# Worked Questions on an Antibody Fv Against the Aerococcus PTS Cellobiose Transporter Subunit IIA

The target is the PTS cellobiose transporter subunit IIA from Aerococcus; the sequence shown may be one domain of it.

Target sequence: MKSSEVQQIAFQIILSSANGKTLAHDAIQLMKEDKFEEAEQKLEESNDAFIEAHNAQTELLQSYAGGEEIVMEIIMVHAQDHLMTGMSYRDMALELLEVYKRLANKD

Starting antibody Fv, heavy then light variable domain: VH: EVQLQQSGPELVKPGASVKMSCKASGYTLTSPYVNWVKQSHGKSLEWIGRINTDNDNTFYNQKFKGKATLTVDKSSRTAHMELRSLTSADSALYFCVREEERFSTAFEYWGQGTTVTVSS VL: DILLTQSPAILSVSPGERVSFSCRASQSVIFDLHWYQQRTNGSPRLVIKYITKLVSGIPSRFSGSGSGTDFTLSINSVESEDIADYYCQQALALPFTFGGGTKLEIK

Backbone model:
Amino acid sequence: MKSSEVQQIAFQIILSSANGKTLAHDAIQLMKEDKFEEAEQKLEESNDAFIEAHNAQTELLQSYAGGEEIVMEIIMVHAQDHLMTGMSYRDMALELLEVYKRLANKD
Amino acid sequence: EVQLQQSGPELVKPGASVKMSCKASGYTLTSPYVNWVKQSHGKSLEWIGRINTDNDNTFYNQKFKGKATLTVDKSSRTAHMELRSLTSADSALYFCVREEERFSTAFEYWGQGTTVTVSS
Amino acid sequence: DILLTQSPAILSVSPGERVSFSCRASQSVIFDLHWYQQRTNGSPRLVIKYITKLVSGIPSRFSGSGSGTDFTLSINSVESEDIADYYCQQALALPFTFGGGTKLEIK
């Protein structure tokens, strides 16, 4: 796999991860306003963005398993950081949804 | 609209080889892979392998190494699978399958299947 | 190889009942769990991708859930056209693998 192709995959991961994190952050703001249906919609859009990022990473892993030589680029290391931290952020936003729902149910 | 057109049924003798084809029609998929799946009489589905039609890289399920050979004819954009040293265990329905997009992992498009019958 | 175990082998239900199909993976498949429907004499057809994503053109009575190693396909209110075999499939690791299938029958 060429360096330019690895860079293209890395940019896809970064962009999709950043979008997914922004959507998860927007969901948290909606939770603070008790807008839980809107928050859930944002978290679903966030999930779609992280699936897109994960798919790009999975392409590399499957090409590697198939015996293809992968030229590692520093931008790909950066992309992995975005993906992992973004997914963790979304996972925490899902937990916060339950917390905010419980708080809203307490008089 | 994308359709995967496979070659017709094959009746072959034990020990022979068979070569089947798969060609996409309609708009061009951005996924480079053509996958092949075997369905046995018990309806079980087994992934045989895939070929990257851009660079001819292949990956085979270990179970099918030495049995199946995947190729692509770039001039006609037709994928082929050859099964060699056929036995009755190779009698099955064989699908070509493709993802929609390069990074997609779901099999969105399935051919109609090619039936291979190995009889003495 | 990632083993997918589907249970039960046969589901028999009455029209209008809710039905659930179980798929258990031998290790985590992250997002890469897909469900297919195969009617008699037909090719498999993708119904749910990435655990929960309903495929365009598939009725909304179909849904998917689960995470990690335990996954469920559900049909909210079964109709006669849903008579088919259902397969889960993982696409995280090569070789891709399918579950053994569950046959849905209508009483």
């Amino acid at each position: 796999m060429k360096s330019s192709e690895v860079q293209q995959i890395a940019f896809q991961i970064i962009l999709s991860s950043a979008n997914g994190k922004t959507l998860a952050h927007d969901a948290i703001q909606l939770m603070k306003e008790d807008k839980f249906e809107e928050a859930e919609q944002k978290l679903e859009e966030s999930n779609d963005a992280f699936i897109e990022a994960h798919n790009a990473q999975t392409e590399l892993l499957q090409s590697y398993a198939g015996g293809e030589e992968i030229v590692m680029e520093i931008i790909m290391v950066h992309a992995q950081d975005h993906l992992m931290t973004g997914m963790s952020y979304r996972d925490m936003a899902l937990e916060l949804l339950e917390v905010y729902k419980r708080l809203a149910n307490k008089d | 609209e994308v359709q995967l057109q496979q070659s017709g049924p094959e009746l072959v003798k034990p020990g022979a080889s068979v070569k089947m084809s798969c060609k996409a029609s309609g708009y061009t998929l951005t996924s480079p892979y053509v996958n092949w799946v075997k369905q046995s009489h018990g309806k079980s589905l087994e992934w045989i392998g895939r070929i990257n039609t851009d660079n001819d890289n292949t990956f085979y399920n270990q179970k099918f190494k030495g049995k199946a050979t995947l190729t692509v004819d770039k001039s006609s954009r037709t994928a082929h699978m050859e099964l060699r040293s056929l036995t009755s265990a190779d009698s099955a329905l064989y699908f070509c399958v493709r993802e929609e997009e390069r990074f997609s992992t779901a099999f969105e498009y399935w051919g109609q299947g090619t039936t291979v019958t190995v009889s003495s | 190889d990632i083993l997918l175990t589907q249970s039960p082998a046969i589901l028999s239900v009455s029209p209008g009942e809710r039905v659930s199909f179980s798929c258990r993976a031998s290790q985590s498949v992250i997002f890469d769990l897909h469900w297919y429907q195969q009617r008699t004499n037909g090719s498999p057809r993708l119904v749910i991708k990435y655990i929960t994503k309903l495929v365009s053109g598939i009725p909304s009575r179909f849904s998917g859930s689960g995470s990690g190693t335990d996954f469920t396909l559900s049909i909210n209110s079964v109709e006669s056209e849903d008579i088919a075999d259902y397969y889960c499939q993982q696409a995280l690791a090569l070789p891709f693998t399918f579950g053994g299938g569950t046959k849905l029958e209508i009483k």

Structures and outcomes alike are computed: a structure prediction model's view of the interface, not a laboratory assay, decides how each design fares. Binder residues carry the prefix H: or L: and are numbered sequentially along each chain as shown; target residues carry no prefix.

## Around Asn55, Gln62 and Glu68

Describe the change in predicted affinity resulting from L:Tyr50Thr together with L:Leu92Pro. In the starting design, L:Tyr50 in CDR-L2 packs against the target's Ile51 and Asn55 and hydrogen-bonds to Asn55. L:Leu92 in CDR-L3 makes a backbone hydrogen bond to the target's Gln62.

Predicted affinity falls sharply, so the starting design remains the parent. The model does not place either new residue with confidence, so their contacts cannot be read. Threonine is smaller than tyrosine and has no ring, while proline lacks the backbone N–H of other residues; either change could plausibly hurt, and this design cannot separate them.

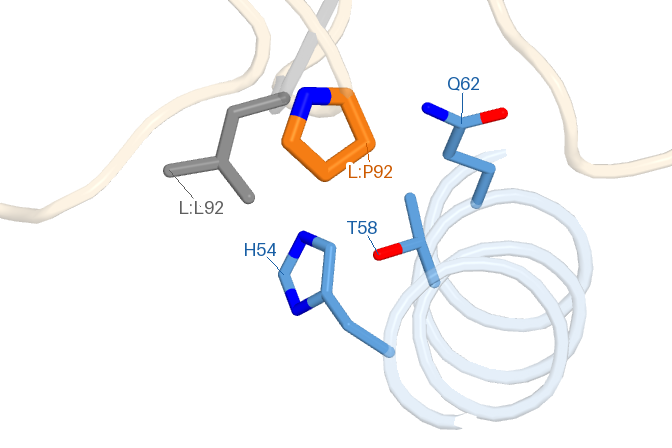
Close-up of L:Leu92Pro, laid onto the earlier design's pose, with the old side chain in gray, the new one in orange and the target's His54, Thr58 and Gln62 in blue. The close-ups each come from a single predicted structure, whose polar contacts are dashed; only those that persist from model to model count as bonds in the text.

What consequence does H:Asn57Lys have for the predicted binding of the binder to the target? H:Asn57 sits in CDR-H2 and, in the parent, only grazes the target's Glu68.

None that stands out; predicted binding is about unchanged, and the parent stays. Lysine does form a salt bridge with Glu68, as its positive charge would allow. The added charge pair seems to bring little overall benefit, and the contacts do not show why.

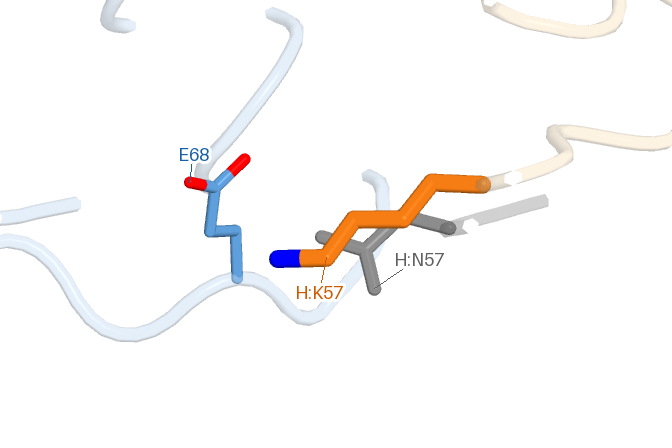
Close-up of H:Asn57Lys beside the target's Glu68.

Could you be kind and say whether, after L:Tyr50Leu, the binder is predicted to attach to the target better than before? The parent still has L:Tyr50, with its packing on Ile51 and Asn55 and its hydrogen bond to Asn55.

No, it is predicted to attach less well, and the parent keeps its tyrosine. The model gives no reliable placement for L:Leu50. Leucine is greasy but has neither an aromatic ring nor a polar group, so the likely cost is the loss of tyrosine's mixed character beside Ile51 and Asn55.

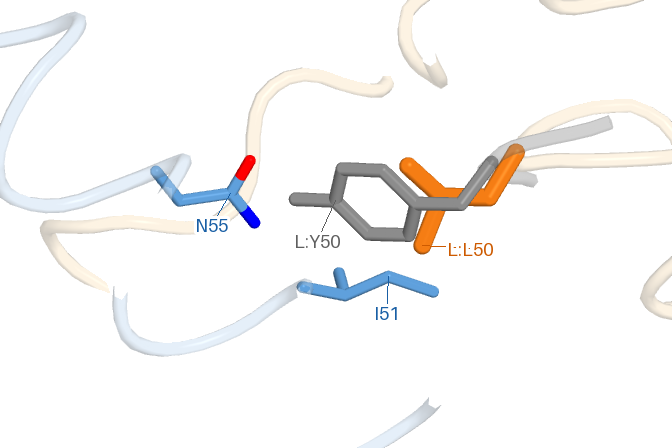
Close-up of L:Tyr50Leu beside the target's Ile51 and Asn55.

## From Glu5 and Glu59 to Phe50 and Gln62

Is H:Arg102Lys predicted to be harmful or helpful to the complex with the target? H:Arg102, in CDR-H3, forms salt bridges with the target's Glu5 and Glu59 in the parent.

Neither; the prediction is roughly neutral, and the parent is unchanged. H:Lys102 keeps the positive charge but has no lasting contact with the target in the model. The arginine's salt bridges therefore seem to add little to the predicted binding.

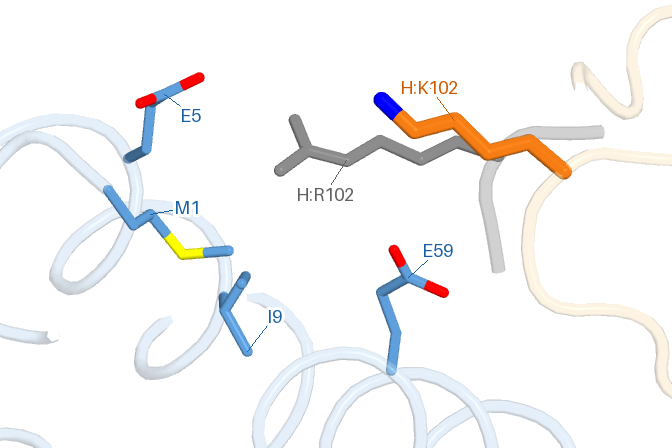
Close-up of H:Arg102Lys near the target's Met1, Glu5, Ile9 and Glu59.

What happens to predicted binding if we go with L:Phe31Asn and L:Ala91Tyr together? L:Phe31 in CDR-L1 packs against Phe50, Ile51, His54 and Met87 of the target. L:Ala91 in CDR-L3 makes a backbone hydrogen bond to Gln62.

Nothing much; it is predicted to stay about the same, and the parent is kept. L:Asn31 retains only a faint contact with Ile51, while L:Tyr91 keeps the backbone hydrogen bond and adds packing on Gln62. Elsewhere, H:Asn57 hydrogen-bonds to Glu68, H:Thr105 packs on Asn55, and H:Arg102 gains a hydrogen bond to Gln8 but loses its salt bridge with Glu5. Gains may be offsetting the lost aromatic packing, but the pair does not reveal what either substitution does alone.

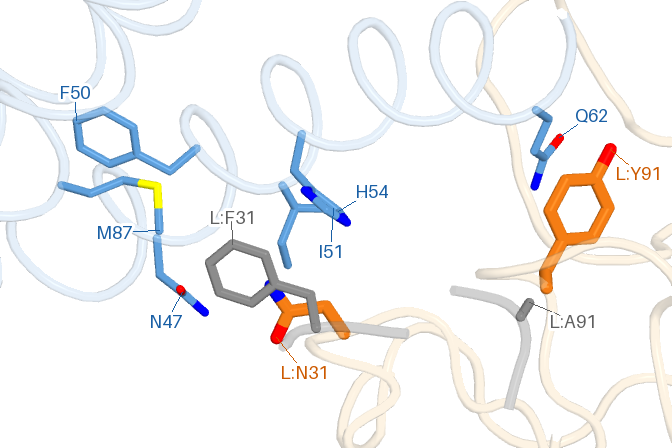
Close-up of L:Phe31Asn and L:Ala91Tyr with the target's Asn47, Phe50, Ile51, His54, Gln62 and Met87.

If you have time, could you check whether L:Phe96Leu is predicted to give the target a stronger partner than the parent? L:Phe96 lies in CDR-L3 and packs on the target's Gln62.

Yes, a stronger partner is predicted, and this design becomes the parent. The new L:Leu96 makes only marginal contact with Gln62, so the contacts themselves do not explain the gain. Leucine is smaller than phenylalanine and not aromatic, and a less bulky side chain may simply suit this position better.

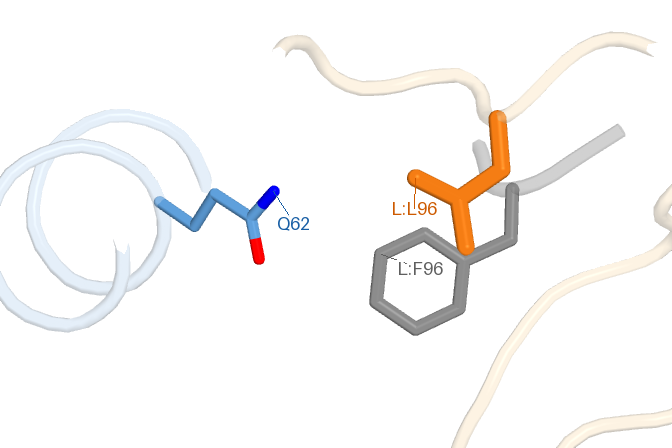
Close-up of L:Phe96Leu beside the target's Gln62.

## CDR-L3, CDR-L1 and the Heavy-Chain Loops

Describe the change in predicted affinity resulting from L:Ala93Phe, made in the parent that now carries L:Leu96. L:Ala93, in CDR-L3, has only a light touch on Gln62.

Predicted affinity holds about steady, so alanine stays. L:Phe93 touches Gln62 just as lightly, while its neighbor L:Leu92 gains packing on the target's Thr58. A large aromatic group finds no substantial new contact of its own here, which fits the flat result.

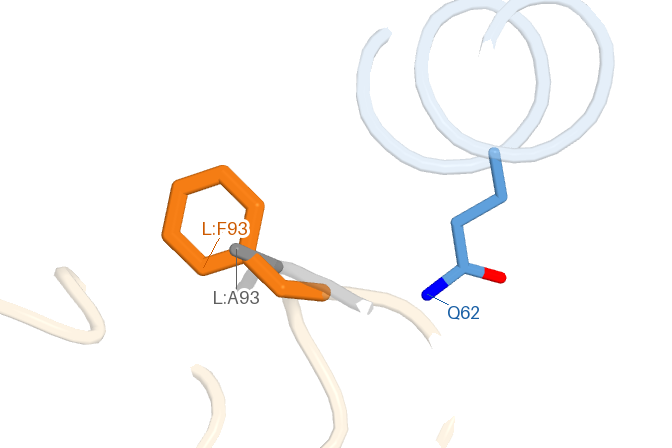
Close-up of L:Ala93Phe beside the target's Gln62.

What consequence does L:Ile30Glu have for predicted binding? In the parent, L:Ile30 in CDR-L1 packs on the target's His54.

None of note; predicted binding is about the same and the parent is retained. L:Glu30 still packs on His54 and adds a hydrogen bond to it, while nearby L:Phe31 loses its packing on Phe50. The polar gain and the nonpolar loss may roughly cancel.

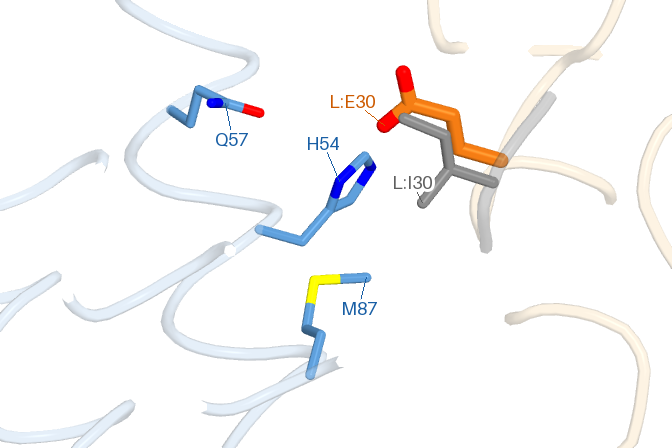
Close-up of L:Ile30Glu with the target's His54, Gln57 and Met87.

Could you say whether, after H:Phe103Tyr, the binder is predicted to attach better than before? H:Phe103, in CDR-H3, packs on Asn55, Ala56 and Glu59 of the target and makes a backbone hydrogen bond to Asn55.

No, about as before, and phenylalanine remains in the parent. H:Tyr103 packs on the same three residues, though the backbone hydrogen bond is gone from the model. Keeping an aromatic ring probably preserves most of what this position offers.

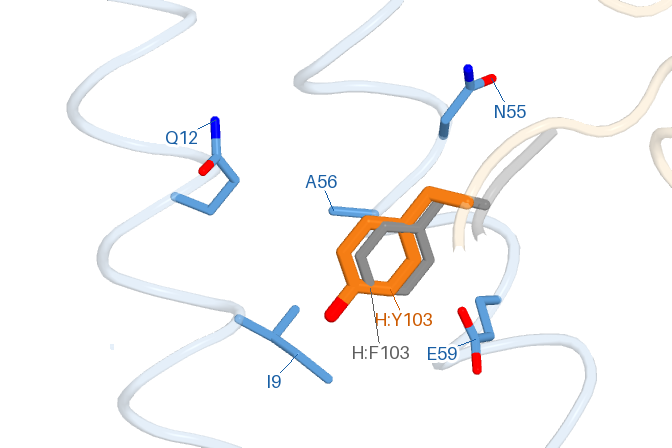
Close-up of H:Phe103Tyr with the target's Ile9, Gln12, Asn55, Ala56 and Glu59.

Is H:Phe59Leu predicted to be harmful or helpful to the complex? H:Phe59 belongs to CDR-H2 and packs on the target's Gly66 in the parent.

Neither; it is predicted to be roughly neutral, and the parent stands. H:Leu59 also packs on Gly66, and both H:Tyr33 and H:Arg102 gain packing on Glu59. Beside a residue as small as glycine, a nonpolar side chain may suffice without a ring.

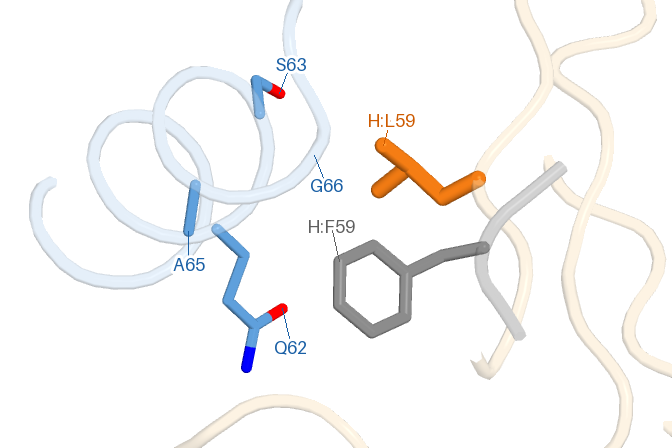
Close-up of H:Phe59Leu with the target's Gln62, Ser63, Ala65 and Gly66.

What happens to predicted binding if we go with L:Thr52Ala? L:Thr52 is in CDR-L2 and has no lasting contact with the target in the parent.

Nothing really; the prediction is about unchanged, and so is the parent. L:Ala52 makes no lasting contact either. Trading one small side chain for another away from the modelled contacts would be expected to matter little.

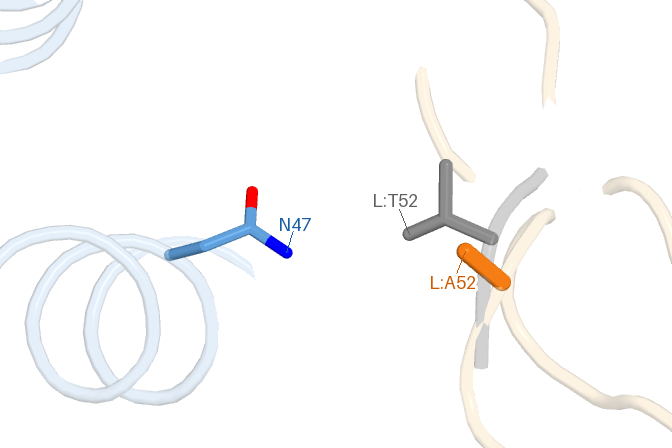
Close-up of L:Thr52Ala near the target's Asn47.

## His54, Thr58 and the Central Contacts

If you have time, could you check whether H:Arg102Lys with L:Asp32His is predicted to give the target a stronger partner than the parent? H:Arg102 here forms a salt bridge with Glu5. L:Asp32, in CDR-L1, hydrogen-bonds to the target's His54.

Yes, a stronger partner is predicted, and both substitutions enter the parent. H:Lys102 again has no lasting contact. L:His32 hydrogen-bonds to His54 and Thr58 and packs on His54, Asn55 and Thr58; H:Tyr33 gains packing on Glu59, while H:Phe103 loses its backbone hydrogen bond to Asn55. The wider contacts of histidine, a ring that is also polar, are a plausible source of the gain. H:Arg102Lys alone was about neutral, but in an earlier parent, so the credit is not settled.

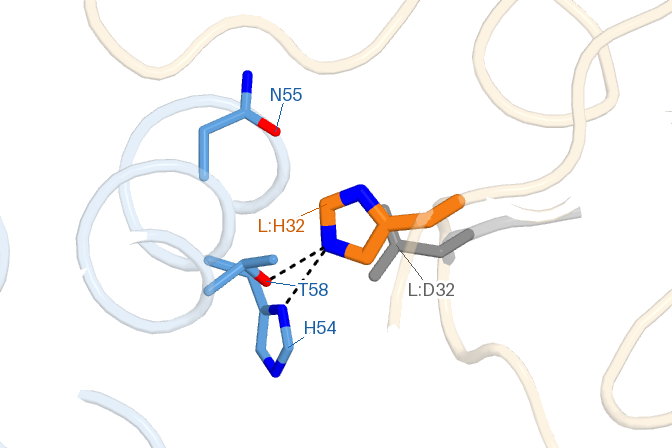
Close-up of L:Asp32His with the target's His54, Asn55 and Thr58.

Describe the change in predicted affinity resulting from H:Arg50Ile and H:Asn57Tyr together. Both positions are in CDR-H2: H:Arg50 hydrogen-bonds to Gln62 of the target, and H:Asn57 just brushes Glu68.

Predicted affinity falls sharply, and the parent keeps both original residues. Neither new side chain is placed reliably. Isoleucine cannot replace arginine's side-chain hydrogen bond, which may be part of the cost, but the effect of tyrosine at 57 is not isolated.

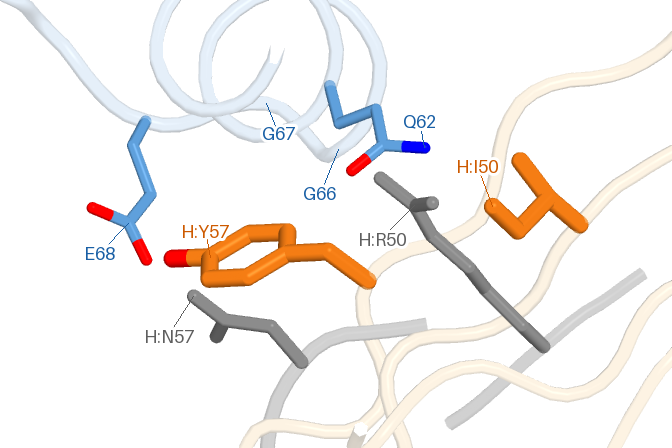
Close-up of H:Arg50Ile and H:Asn57Tyr with the target's Gln62, Gly66, Gly67 and Glu68.

What consequence do H:Phe103His and L:His32Leu have for predicted binding? H:Phe103 now packs on Ile9, Asn55, Ala56 and Glu59. L:His32 has hydrogen bonds to His54 and Thr58, with packing on both and on Asn55.

Predicted binding becomes far weaker, and the parent is left as it was. The model is not confident where either replacement sits. Leucine cannot form side-chain hydrogen bonds, and histidine is more polar than phenylalanine; either mismatch could contribute, with no way here to divide the loss.

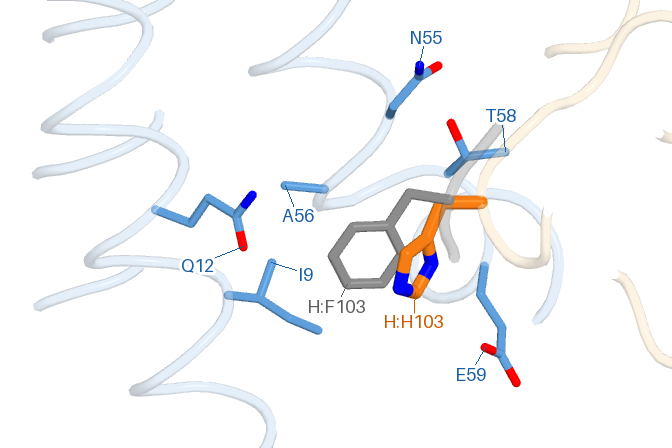
Close-up of H:Phe103His with the target's Ile9, Gln12, Asn55, Ala56, Thr58 and Glu59.

## Gly66 and the CDR-L1 Contacts

Could you say whether, after H:Phe59Tyr and L:Ala93Leu, the binder is predicted to attach better than before? In the parent, H:Phe59 packs on the target's Gly66, and L:Ala93 makes slight contact with Gln62.

No, about as before, so neither substitution is kept. H:Tyr59 packs on Ala65 as well as Gly66, and L:Leu93 touches Gln62 no more than alanine does. The modest extra packing seems to count for little, though the two effects are not separated.

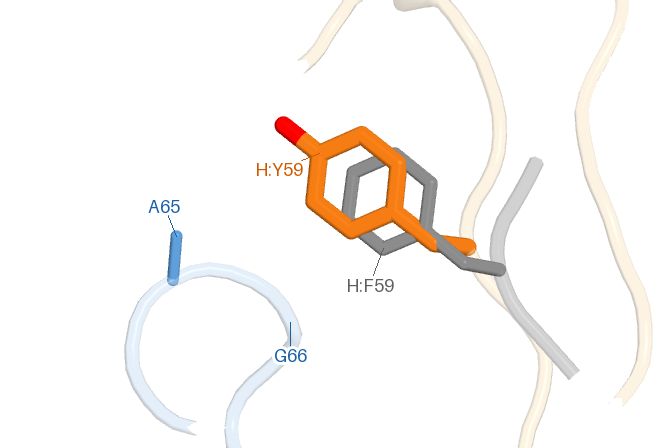
Close-up of H:Phe59Tyr with the target's Ala65 and Gly66.

Is L:Phe31Tyr predicted to be harmful or helpful to the complex? L:Phe31 packs on Phe50, Ile51, His54 and Met87 in the parent.

Neither; the prediction is roughly neutral, and phenylalanine stays. L:Tyr31 packs on all four of the same residues. The shared aromatic ring likely explains why the two are interchangeable here.

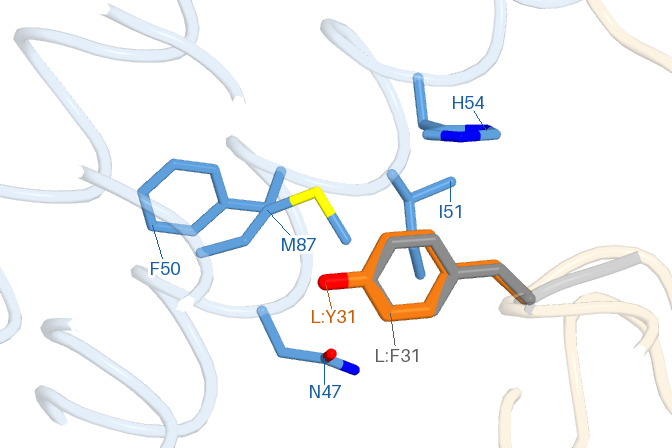
Close-up of L:Phe31Tyr with the target's Asn47, Phe50, Ile51, His54 and Met87.

What happens to predicted binding if we go with L:His32Gln? L:His32 hydrogen-bonds to His54 and Thr58 and packs on His54, Asn55 and Thr58 of the target.

It improves in the prediction, and glutamine takes its place in the parent. L:Gln32 hydrogen-bonds to His54 and Asn55 and packs on His54, while L:Lys53 gains packing on Ile51. Glutamine's polar side chain suits these hydrogen bonds, but the contacts with Thr58 are lost, so the contacts only partly account for the gain.

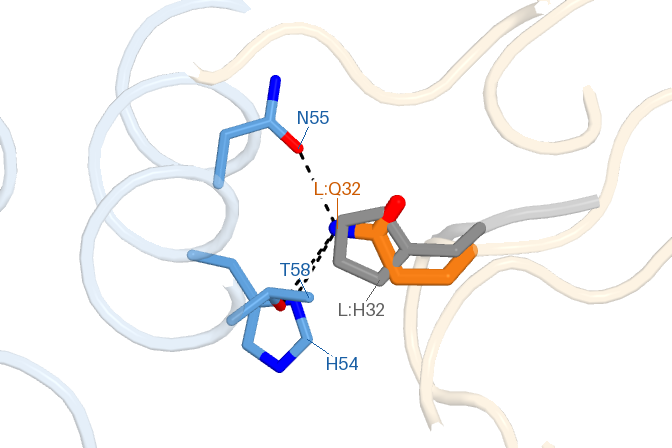
Close-up of L:His32Gln with the target's His54, Asn55 and Thr58.

The last parent is the overall best, predicted to bind far better than the starting design. It differs by L:Phe96Leu, H:Arg102Lys and, by way of histidine, L:Asp32Gln.

Final design, heavy then light variable domain: VH: EVQLQQSGPELVKPGASVKMSCKASGYTLTSPYVNWVKQSHGKSLEWIGRINTDNDNTFYNQKFKGKATLTVDKSSRTAHMELRSLTSADSALYFCVREEEKFSTAFEYWGQGTTVTVSS VL: DILLTQSPAILSVSPGERVSFSCRASQSVIFQLHWYQQRTNGSPRLVIKYITKLVSGIPSRFSGSGSGTDFTLSINSVESEDIADYYCQQALALPLTFGGGTKLEIK

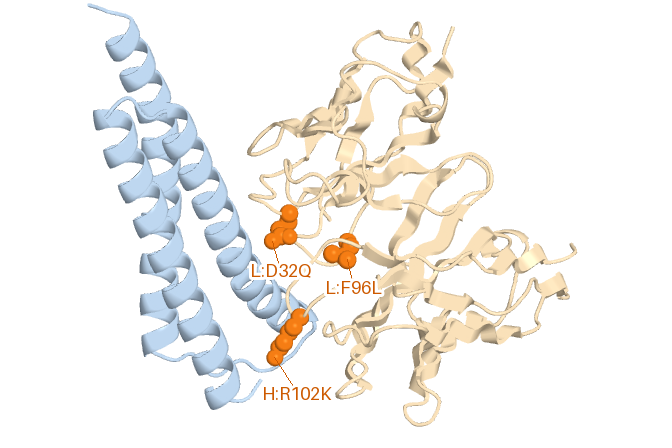
The whole final complex, with the target in pale blue, the binder in pale orange and the side chains that differ from the start as orange spheres.

## What This Target Wants from a Binder

The predictions favor a light chain that combines aromatic packing with polar contacts around Ile51, His54 and Asn55. L:Tyr50 is the clearest requirement: leucine alone is predicted to weaken binding. At L:32, a polar side chain that can hydrogen-bond is favored, with glutamine ahead of histidine; leucine is best avoided, though it was tried only alongside H:Phe103His. At L:31, phenylalanine and tyrosine serve equally, and asparagine is tolerated at least when L:Tyr91 accompanies it.

Against Ile9, Asn55, Ala56 and Glu59, the predictions favor an aromatic residue at H:103, either phenylalanine or tyrosine. Histidine there is suspect, but not proven to be the cause of its design's fall. Near Gln62, keeping H:Arg50 is prudent, since the design replacing it fared far worse with H:Asn57Tyr also present. The backbone hydrogen bonds of L:Ala91 and L:Leu92 also meet Gln62, so proline at L:92 is a risk, though it too was tested only in a pair. At L:96, leucine is favored over phenylalanine.

Other positions look forgiving. H:59 accepts phenylalanine, leucine or, in a paired test, tyrosine beside Gly66. L:30 accepts isoleucine or glutamate by His54. A salt bridge is not automatically a gain: adding one to Glu68 from H:57, or losing those of H:Arg102, leaves the prediction about level. H:Tyr33, L:Lys53 and L:Leu94 also make contacts in the final model, with Glu59, with Ile51 and Asp48, and with Gln62 respectively, but they were never varied, so their importance remains open.